# Side chains at a nanobody interface

The target was an HTH HARE-type domain-containing protein from Bacillaceae.

Target sequence: MAKKTYAIQLLKMVKDSKKAISYEQAAKSLKASNPQLQDTTKNTLGIKNILERFVEIGTMSKTKAGNYK

Starting nanobody, numbered sequentially along the chain: QVQLVESGGGLVQPGGSLRLSCVASGFSTDPRTRRLMGWFRQAPGKEREGLSLISNSPNPATSYSDSVKGRFTISRDNAKNTVYLQMNSLKPEDTAVYYCVALEYSGVISGLYWGQGTQVTVSS

In silico complex, binder last:
């Protein structure tokens, strides 16, 4: 089965984690699961923006350290 | 431009049910664009609470917050560009403005849209 929906992978990744994770950690994990996703600053910021969208609608929150849960 | 219009809110007694609808228009026509649609709510003086999301694939992925899991059911009718939230066993703490939300994305590029909201009041 293809893993095509990065937003869904990020949501599950954060929600399944025992600890809040940074956007850098989320980007590394997403790239490990999706080799076609190039490790660029643009892609890492895009991943951060997706996480921020989930924070905006309340499906995630941020710690004081800026990590996502 | 993406527009989302909610309906179906109102006043209901505890234990009652409501069905919210969200009609969407203006989505991207690019077949590579993917969508999550769903609902969040906000009561006065409280933070936004994400409730449920549904993907636009033929076998959609769904998610629910713990506060509504088992009581609320998200569904969609892709032909009508409509997402529904069936709310059962309503409680006074479910009183809030409910917003439909859409996340459009292609790879890591994303945009977020929501409507004006519909009031749900659960009271005796």
């Amino acid at each position: 089965m293809a893993k095509k929906t990065y937003a869904i992978q990020l949501l599950k990744m954060v929600k399944d984690s025992k600890k809040a994770i940074s956007y850098e950690q989320a980007a590394k994990s997403l790239k490990a699961s999706n080799p076609q996703l190039q490790d660029t600053t643009k892609n890492t910021l895009g991943i951060k923006n997706i996480l921020e969208r989930f924070v905006e609608i309340g499906t995630m929150s941020k710690t004081k350290a800026g990590n996502y849960k | 431009q993406v527009q989302l219009v909610e309906s179906g809110g109102g006043l209901v007694q505890p234990g009652g049910s409501l069905r919210l609808s969200c009609v969407a228009s203006g989505f991207s026509t690019d077949p590579r664009t993917r969508r999550l649609m769903g609902w969040f709510r906000q009561a006065p003086g409280k933070e936004r609470e994400g409730l449920s999301l549904i993907s636009n694939s033929p076998n959609p992925a769904t998610s629910y917050s713990d506060s509504v899991k088992g009581r609320f059911t998200i569904s969609r009718d892709n032909a009508k560009n409509t997402v529904y939230l069936q709310m059962n066993s309503l409680k006074p703490e479910d009183t809030a403005v409910y917003y439909c939300v859409a996340l459009e994305y292609s790879g890591v590029i994303s945009g977020l849209y929501w409507g004006q909201g519909t009031q749900v009041t659960v009271s005796s």

Every structure and outcome described here was computed, and none was measured.

## The CDR3 loop and the leucines around target Phe54

The p.Leu103Ile, p.Gly107Met and p.Leu112Tyr variant, altered only in CDR3, showed greatly reduced predicted binding relative to the starting design, which remained the baseline. Binder Leu103 had rested against target Arg53 and Phe54, and Leu112 against target Arg53, Glu56 and Ile57, while Gly107 grazed target Tyr6 and Ile50. The variant could not be placed reliably, so its new contacts were unknown.

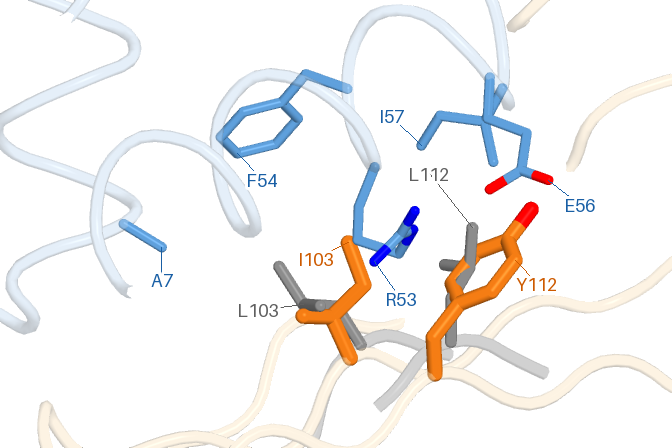
Mutations p.Leu112Tyr and p.Leu103Ile are shown near target Arg53, Phe54 and Ile57, with old side chains gray, new ones orange and target residues blue. The close-ups each come from a single predicted structure, whose polar contacts are dashed; the text counts only contacts that most of the models share.

Once p.Leu36Ile in CDR1 and p.Gly107Ile in CDR3 were introduced, the nanobody became a much weaker predicted binder. Its Leu36 had contacted target Ile8 and Phe54, and no dependable pose remained. Isoleucine branches closer to the backbone than leucine and needs far more room than glycine, so either mutation could have spoiled the fit.

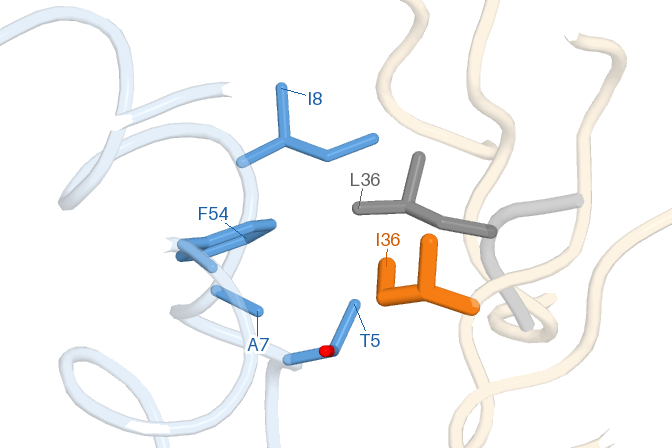
Mutation p.Leu36Ile is shown with target Ile8 and Phe54.

With p.Leu53Lys in CDR2 and p.Tyr105Glu and p.Ser110Gly in CDR3, the binder was predicted to fall far below the baseline. Lys53 kept contact with target Phe54 and reached Leu11, Glu105 hydrogen-bonded to the target backbone at Tyr6 and Ala7, and Gly110 made no lasting contact. However, binder Leu103 left target Arg53 and Phe54, and Leu112 left target Glu56. The new hydrogen bonds apparently could not repay the lost packing.

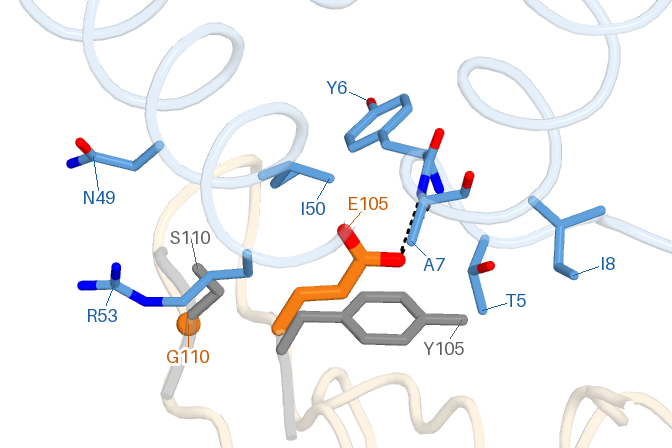
Mutations p.Tyr105Glu and p.Ser110Gly are shown with target Tyr6, Ala7 and Arg53.

The p.Leu53Trp, p.Val108Trp and p.Leu112Ile variant showed sharply reduced predicted binding and had no trustworthy pose. Binder Leu53 had touched target Phe54, while Val108 in CDR3 had nestled against target Tyr6, Asn43 and Gly46. Tryptophan may have been too large for either site.

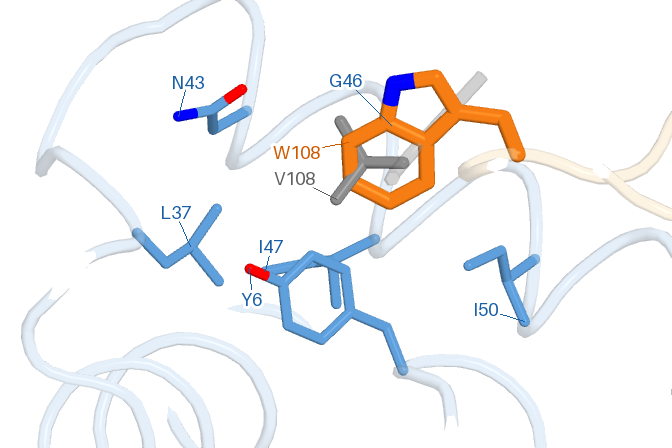
Mutation p.Val108Trp is shown with target Tyr6, Asn43 and Gly46.

Once p.Tyr105Arg and p.Ser110Asp were introduced, modelled binding became far weaker. Binder Tyr105 had lain against target Thr5 and Ala7, and Ser110 had brushed target Asn49, Ile50 and Arg53. Charged groups are costly to remove from water, but with the variant's placement uncertain, that explanation could not be checked.

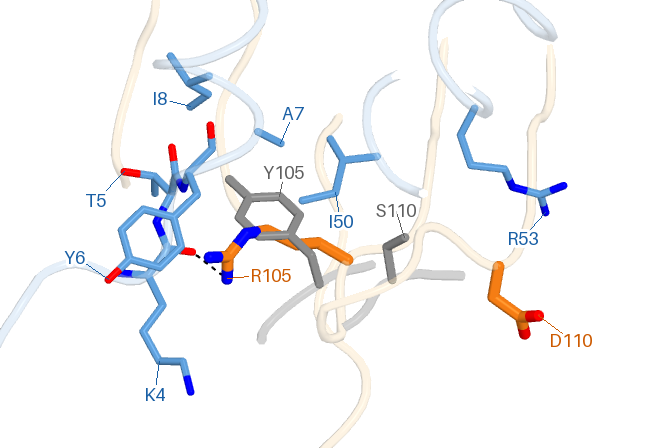
Mutations p.Tyr105Arg and p.Ser110Asp are shown with target Thr5, Ala7 and Arg53.

With p.Leu36Tyr, p.Val108Ile and p.Leu112Trp in place, the binder was predicted to underperform the baseline by a wide margin. No clear binding mode emerged. Each mutation enlarged a side chain that already touched the target, which suggested crowding.

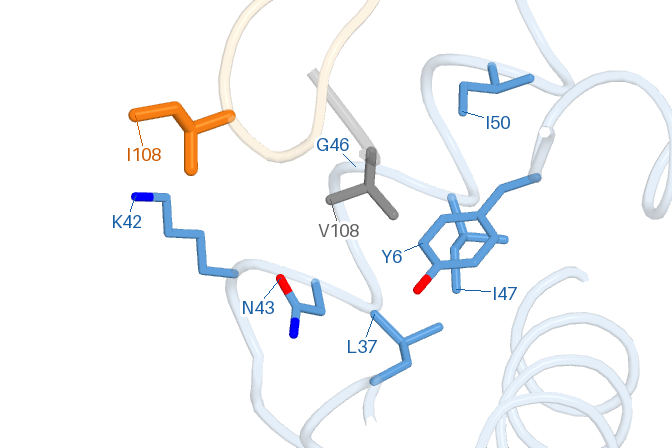
Mutation p.Val108Ile is overlaid on the baseline pose beside target Tyr6, Asn43 and Gly46.

The p.Leu36Ile, p.Val108Met and p.Leu112Trp variant showed much poorer computed binding, and no reliable arrangement replaced the old packing. All the new side chains were hydrophobic, so shape probably mattered here as well as hydrophobicity.

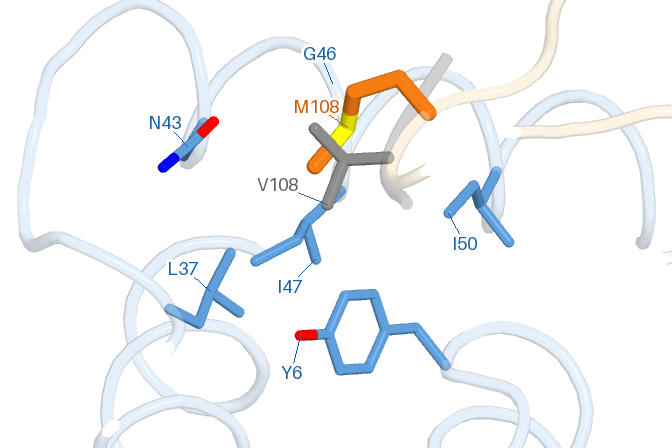
Mutation p.Val108Met is shown with target Tyr6, Gly46 and Ile47.

Once p.Tyr105Trp, p.Ser110Tyr and p.Leu112Lys were introduced, the nanobody became a far weaker predicted binder, with an unresolved pose. Lysine brought charge to a position that had covered target Ile57, while the other mutations added bulk to CDR3. Any of them might have been responsible.

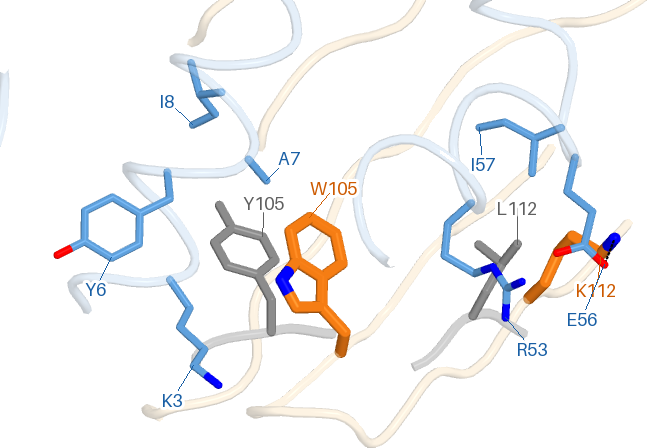
Mutations p.Tyr105Trp and p.Leu112Lys are shown with target Ala7, Glu56 and Ile57.

## CDR3 beside target Ile50 and Arg53

With p.Gly107Ser and p.Ser110Glu in place, the binder was predicted to underperform the baseline, still the starting design. Ser107 only skimmed target Lys42, Asn43 and Gly46, and Glu110 found no steady partner despite the positive charge of target Arg53. Binder Leu103, Tyr105 and Val108 lost contact with target Phe54, Thr5 and Tyr6, respectively, suggesting that the disturbance spread along the loop.

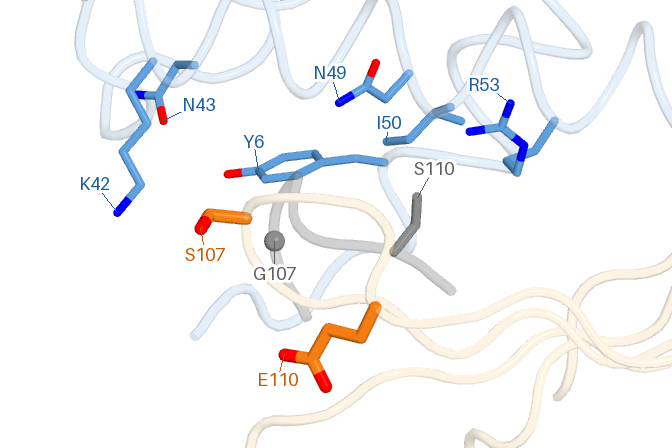
Mutations p.Ser110Glu and p.Gly107Ser are shown with target Lys42, Asn43 and Arg53.

The variant pairing p.Arg34Gln in CDR1 with p.Ser110Ile showed improved predicted binding and became the baseline. Glancing contacts gave way to packing: Gln34 settled on target Thr5, and Ile110 on target Ile50 and Arg53, whose long side chain offers some nonpolar surface. Framework Trp114 also reached target Ile57, although binder Leu103 left target Arg53. The added packing plausibly helped, but neither mutation could be credited alone.

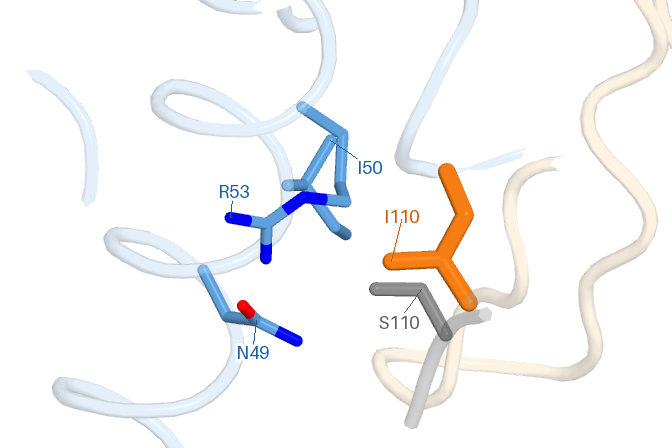
Mutation p.Ser110Ile is shown with target Asn49, Ile50 and Arg53.

## Binder Tyr105 and the target's first helix

Once p.Tyr105Leu and p.Val108Gln were introduced, predicted binding became much weaker than that of the new baseline. There, binder Tyr105 had hydrogen-bonded to target Thr5 and packed against Thr5 and Ala7, while Val108 met target Tyr6 and Gly46. The variant had no settled pose, perhaps because it lost the aromatic ring or put a polar amide at a packing site.

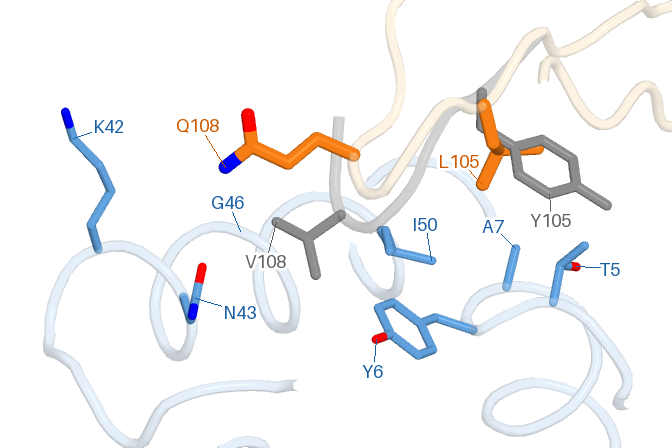
Mutations p.Val108Gln and p.Tyr105Leu are overlaid on the baseline pose near target Thr5, Tyr6, Ala7 and Gly46.

With p.Leu53Asn and p.Ala61Gln in CDR2 and p.Tyr105His in CDR3, the binder was predicted to trail far behind the baseline. His105 preserved the hydrogen bond to target Thr5 and extended the packing to target Ile8. Asn53, however, gave up target Phe54 and merely brushed Thr59, Gln61 found no partner, and framework Gly50 lost its backbone hydrogen bond to target Ile57. These contacts pointed toward position 53 without isolating it.

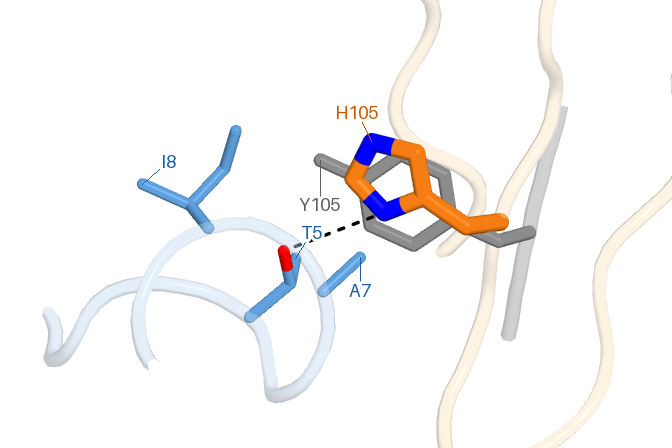
Mutation p.Tyr105His is shown with target Thr5, Ala7 and Ile8.

The p.Ala61Gln, p.Leu103Ile and p.Tyr105Val variant showed greatly reduced modelled binding and could not be positioned with confidence. Valine lacks tyrosine's reach and hydroxyl, and isoleucine may have fitted target Phe54 less well than Leu103 had.

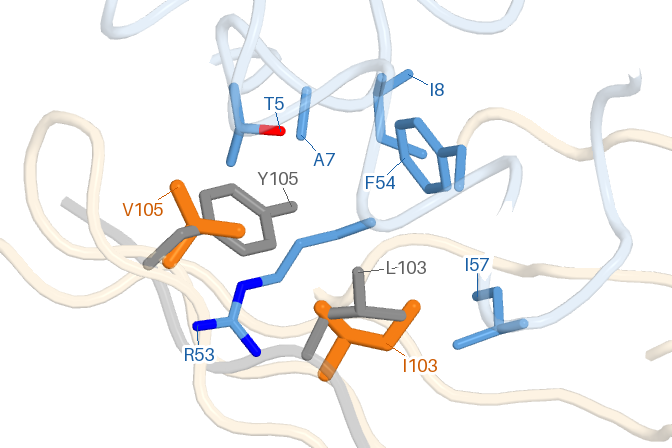
Mutations p.Tyr105Val and p.Leu103Ile are shown with target Thr5, Ala7 and Phe54.

## The CDR1 and CDR2 rim, and binder position 110

Once p.Thr29Ser and p.Gln34Arg in CDR1 were introduced with p.Ile110Thr, the nanobody became a far weaker predicted binder. Its Thr29 had made no lasting contact, whereas Gln34 had met target Thr5 and Ile110 had met target Ile50 and Arg53. Without a credible pose, the contacts could not explain the size of the drop.

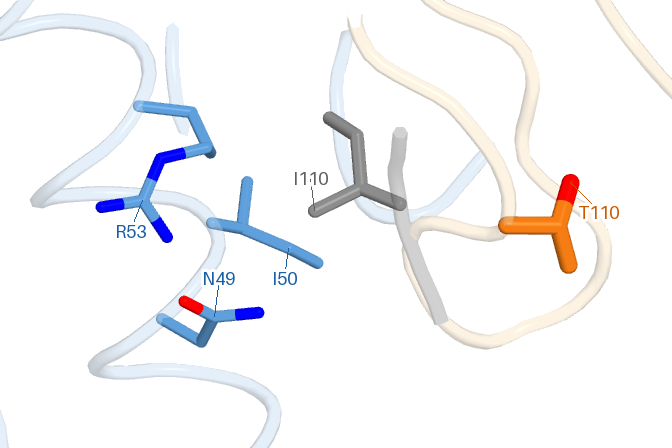
Mutation p.Ile110Thr is overlaid on the baseline pose with target Asn49, Ile50 and Arg53.

With p.Arg32Glu and p.Gln34Arg in CDR1 and p.Ala61Phe in CDR2, the binder was predicted to outbind the baseline, and replaced it. Ala61 had scarcely reached target Lys4, but Phe61 spread across target Ile8, Leu11 and Lys12, a helix surface whose aliphatic groups suit a nonpolar ring. Glu32 lightly touched the oppositely charged target Lys3, where Arg32 had lacked a steady partner. These gains apparently outweighed the loss of contact between binder positions 34 and 105 and target Thr5.

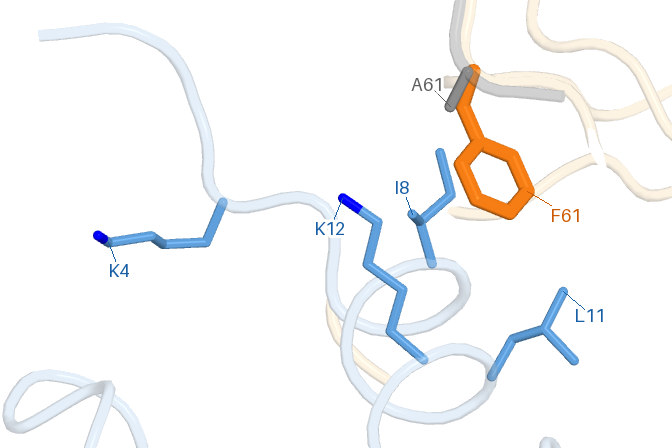
Mutation p.Ala61Phe is shown with target Ile8, Leu11 and Lys12.

The p.Glu32Tyr and p.Ile110Trp variant showed much lower predicted binding than this baseline. Tyr32 lacked both the negative charge and the touch on target Lys3. Trp110 kept target Ile50 but exchanged Asn49 and Arg53 for Ala7, while binder Val108 left target Tyr6. The large indole may have displaced part of CDR3.

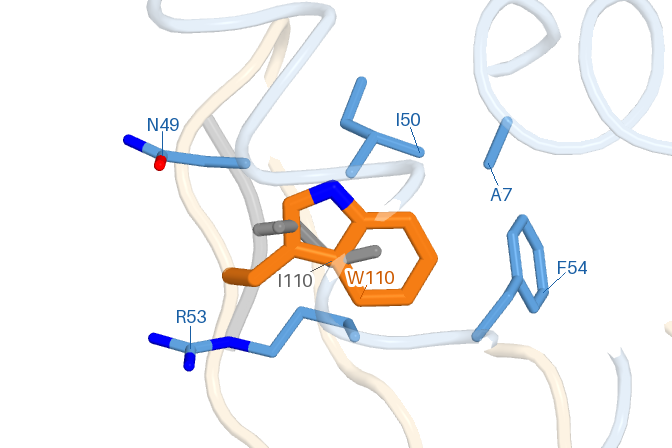
Mutation p.Ile110Trp is shown with target Ala7, Ile50 and Arg53.

Once p.Arg34Lys, p.Gly107Ala and p.Ile110Leu were introduced, computed binding became weaker. Binder Lys34 and Tyr105 gained target Thr5, and Ala107 stayed as marginal as glycine had been. Leu110 lost steady contact, its neighbor Ile109 took over target Ile50 and Arg53, and Val108 left target Tyr6 and Gly46. Even conservative mutations seemed able to rearrange the loop.

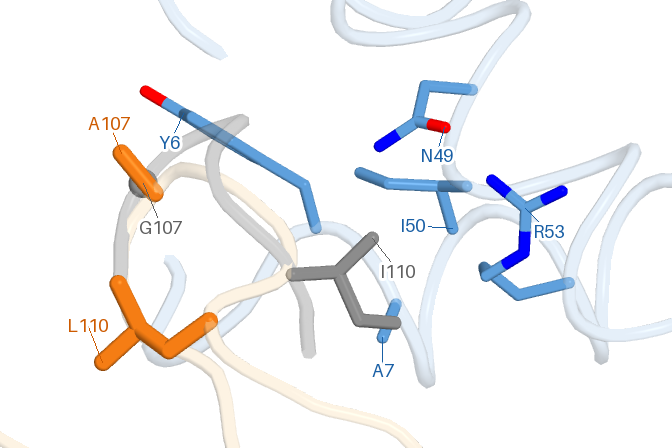
Mutations p.Gly107Ala and p.Ile110Leu are shown with target Tyr6, Ile50 and Arg53.

With p.Glu32Asp, the CDR2 mutation p.Asn56Asp and p.Ile110Ser in place, the binder was predicted to outbind the baseline, and all three were carried forward. Asp32 formed a salt bridge with target Lys3, and Ser110 traded isoleucine's packing for side-chain and backbone hydrogen bonds to target Arg53. Binder Leu103 regained target Arg53, Val108 regained target Asn43, and Tyr105 hydrogen-bonded to the backbone of target Lys4. Binder position 56 made no steady contact before or after, though its new charge might have complemented the lysine-rich target. The individual contributions could not be separated.

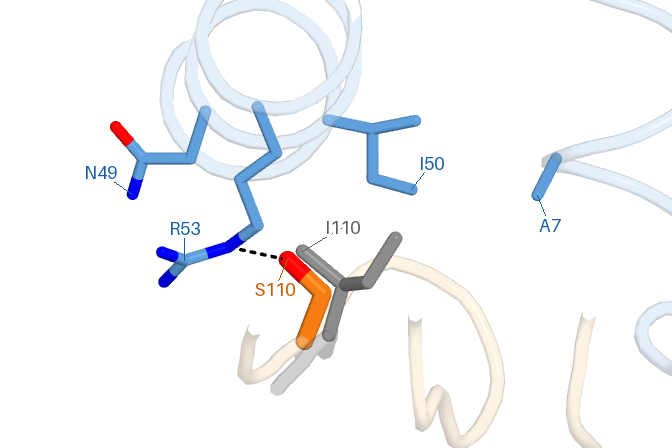
Mutation p.Ile110Ser is shown with target Asn49, Ile50 and Arg53.

## Packing around target Ala7, Phe54 and Ile57

The p.Leu36Val, p.Tyr105Leu and p.Leu112Phe variant showed reduced predicted binding and was not retained. The shorter Val36 reached target Ile8 but no longer Phe54, Leu105 kept target Ala7 but lost Lys4, and Phe112 held only target Ile57. The pose shifted and binder Asp32 lost its salt bridge, suggesting that changes in packing had been transmitted to the rim.

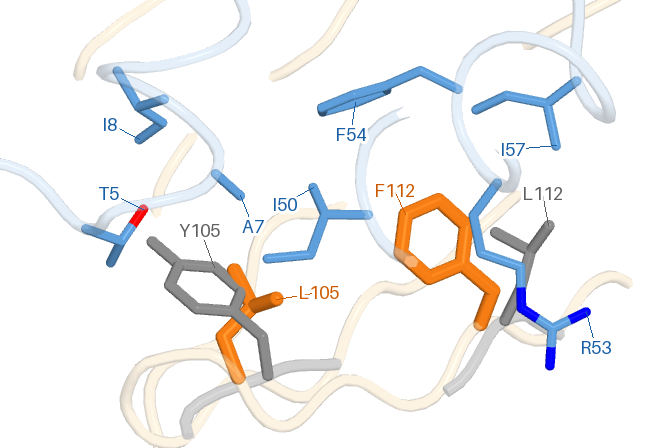
Mutations p.Tyr105Leu and p.Leu112Phe are shown with target Ala7, Arg53 and Ile57.

## The interface as a whole

The best design differed from the start by p.Arg32Asp, p.Asn56Asp and p.Ala61Phe, since positions 34 and 110 had returned to their original residues. Its predicted binding was far better than that of the start, and its interface was modelled with confidence.

Final nanobody: QVQLVESGGGLVQPGGSLRLSCVASGFSTDPDTRRLMGWFRQAPGKEREGLSLISDSPNPFTSYSDSVKGRFTISRDNAKNTVYLQMNSLKPEDTAVYYCVALEYSGVISGLYWGQGTQVTVSS

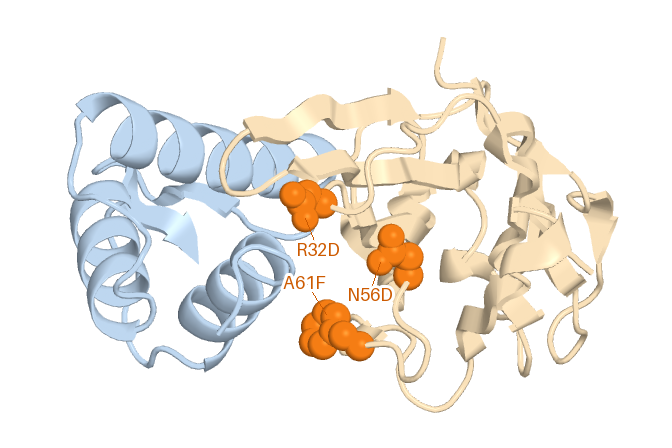
The final complex is shown with the target pale blue, the binder pale orange and side chains that differ from the start as orange spheres.

The predictions favored a closely fitted hydrophobic center. Binder Leu36, Leu53 and Leu103 surrounded target Phe54, while Phe40, Val101, Leu112 and Trp114 gathered around target Ile57. Framework Arg48 and Gly50 added hydrogen bonds to the target backbone from Glu56 to Gly58. In CDR3, the favored combination was an aromatic, hydrogen-bonding Tyr105, a minimal Gly107 and a compact Val108, with serine or isoleucine at position 110 engaging target Arg53.

At the rim, the predictions favored a nonpolar ring at binder position 61, against target Ile8, Leu11 and Lys12, and an acidic side chain at position 32, facing target Lys3. They disfavored variants that enlarged, reshaped or added polarity to the central leucines or Val108, replaced Tyr105, or put an acid or a large ring at position 110. Because every variant combined mutations, these preferences were firmer for the combinations than for any single residue.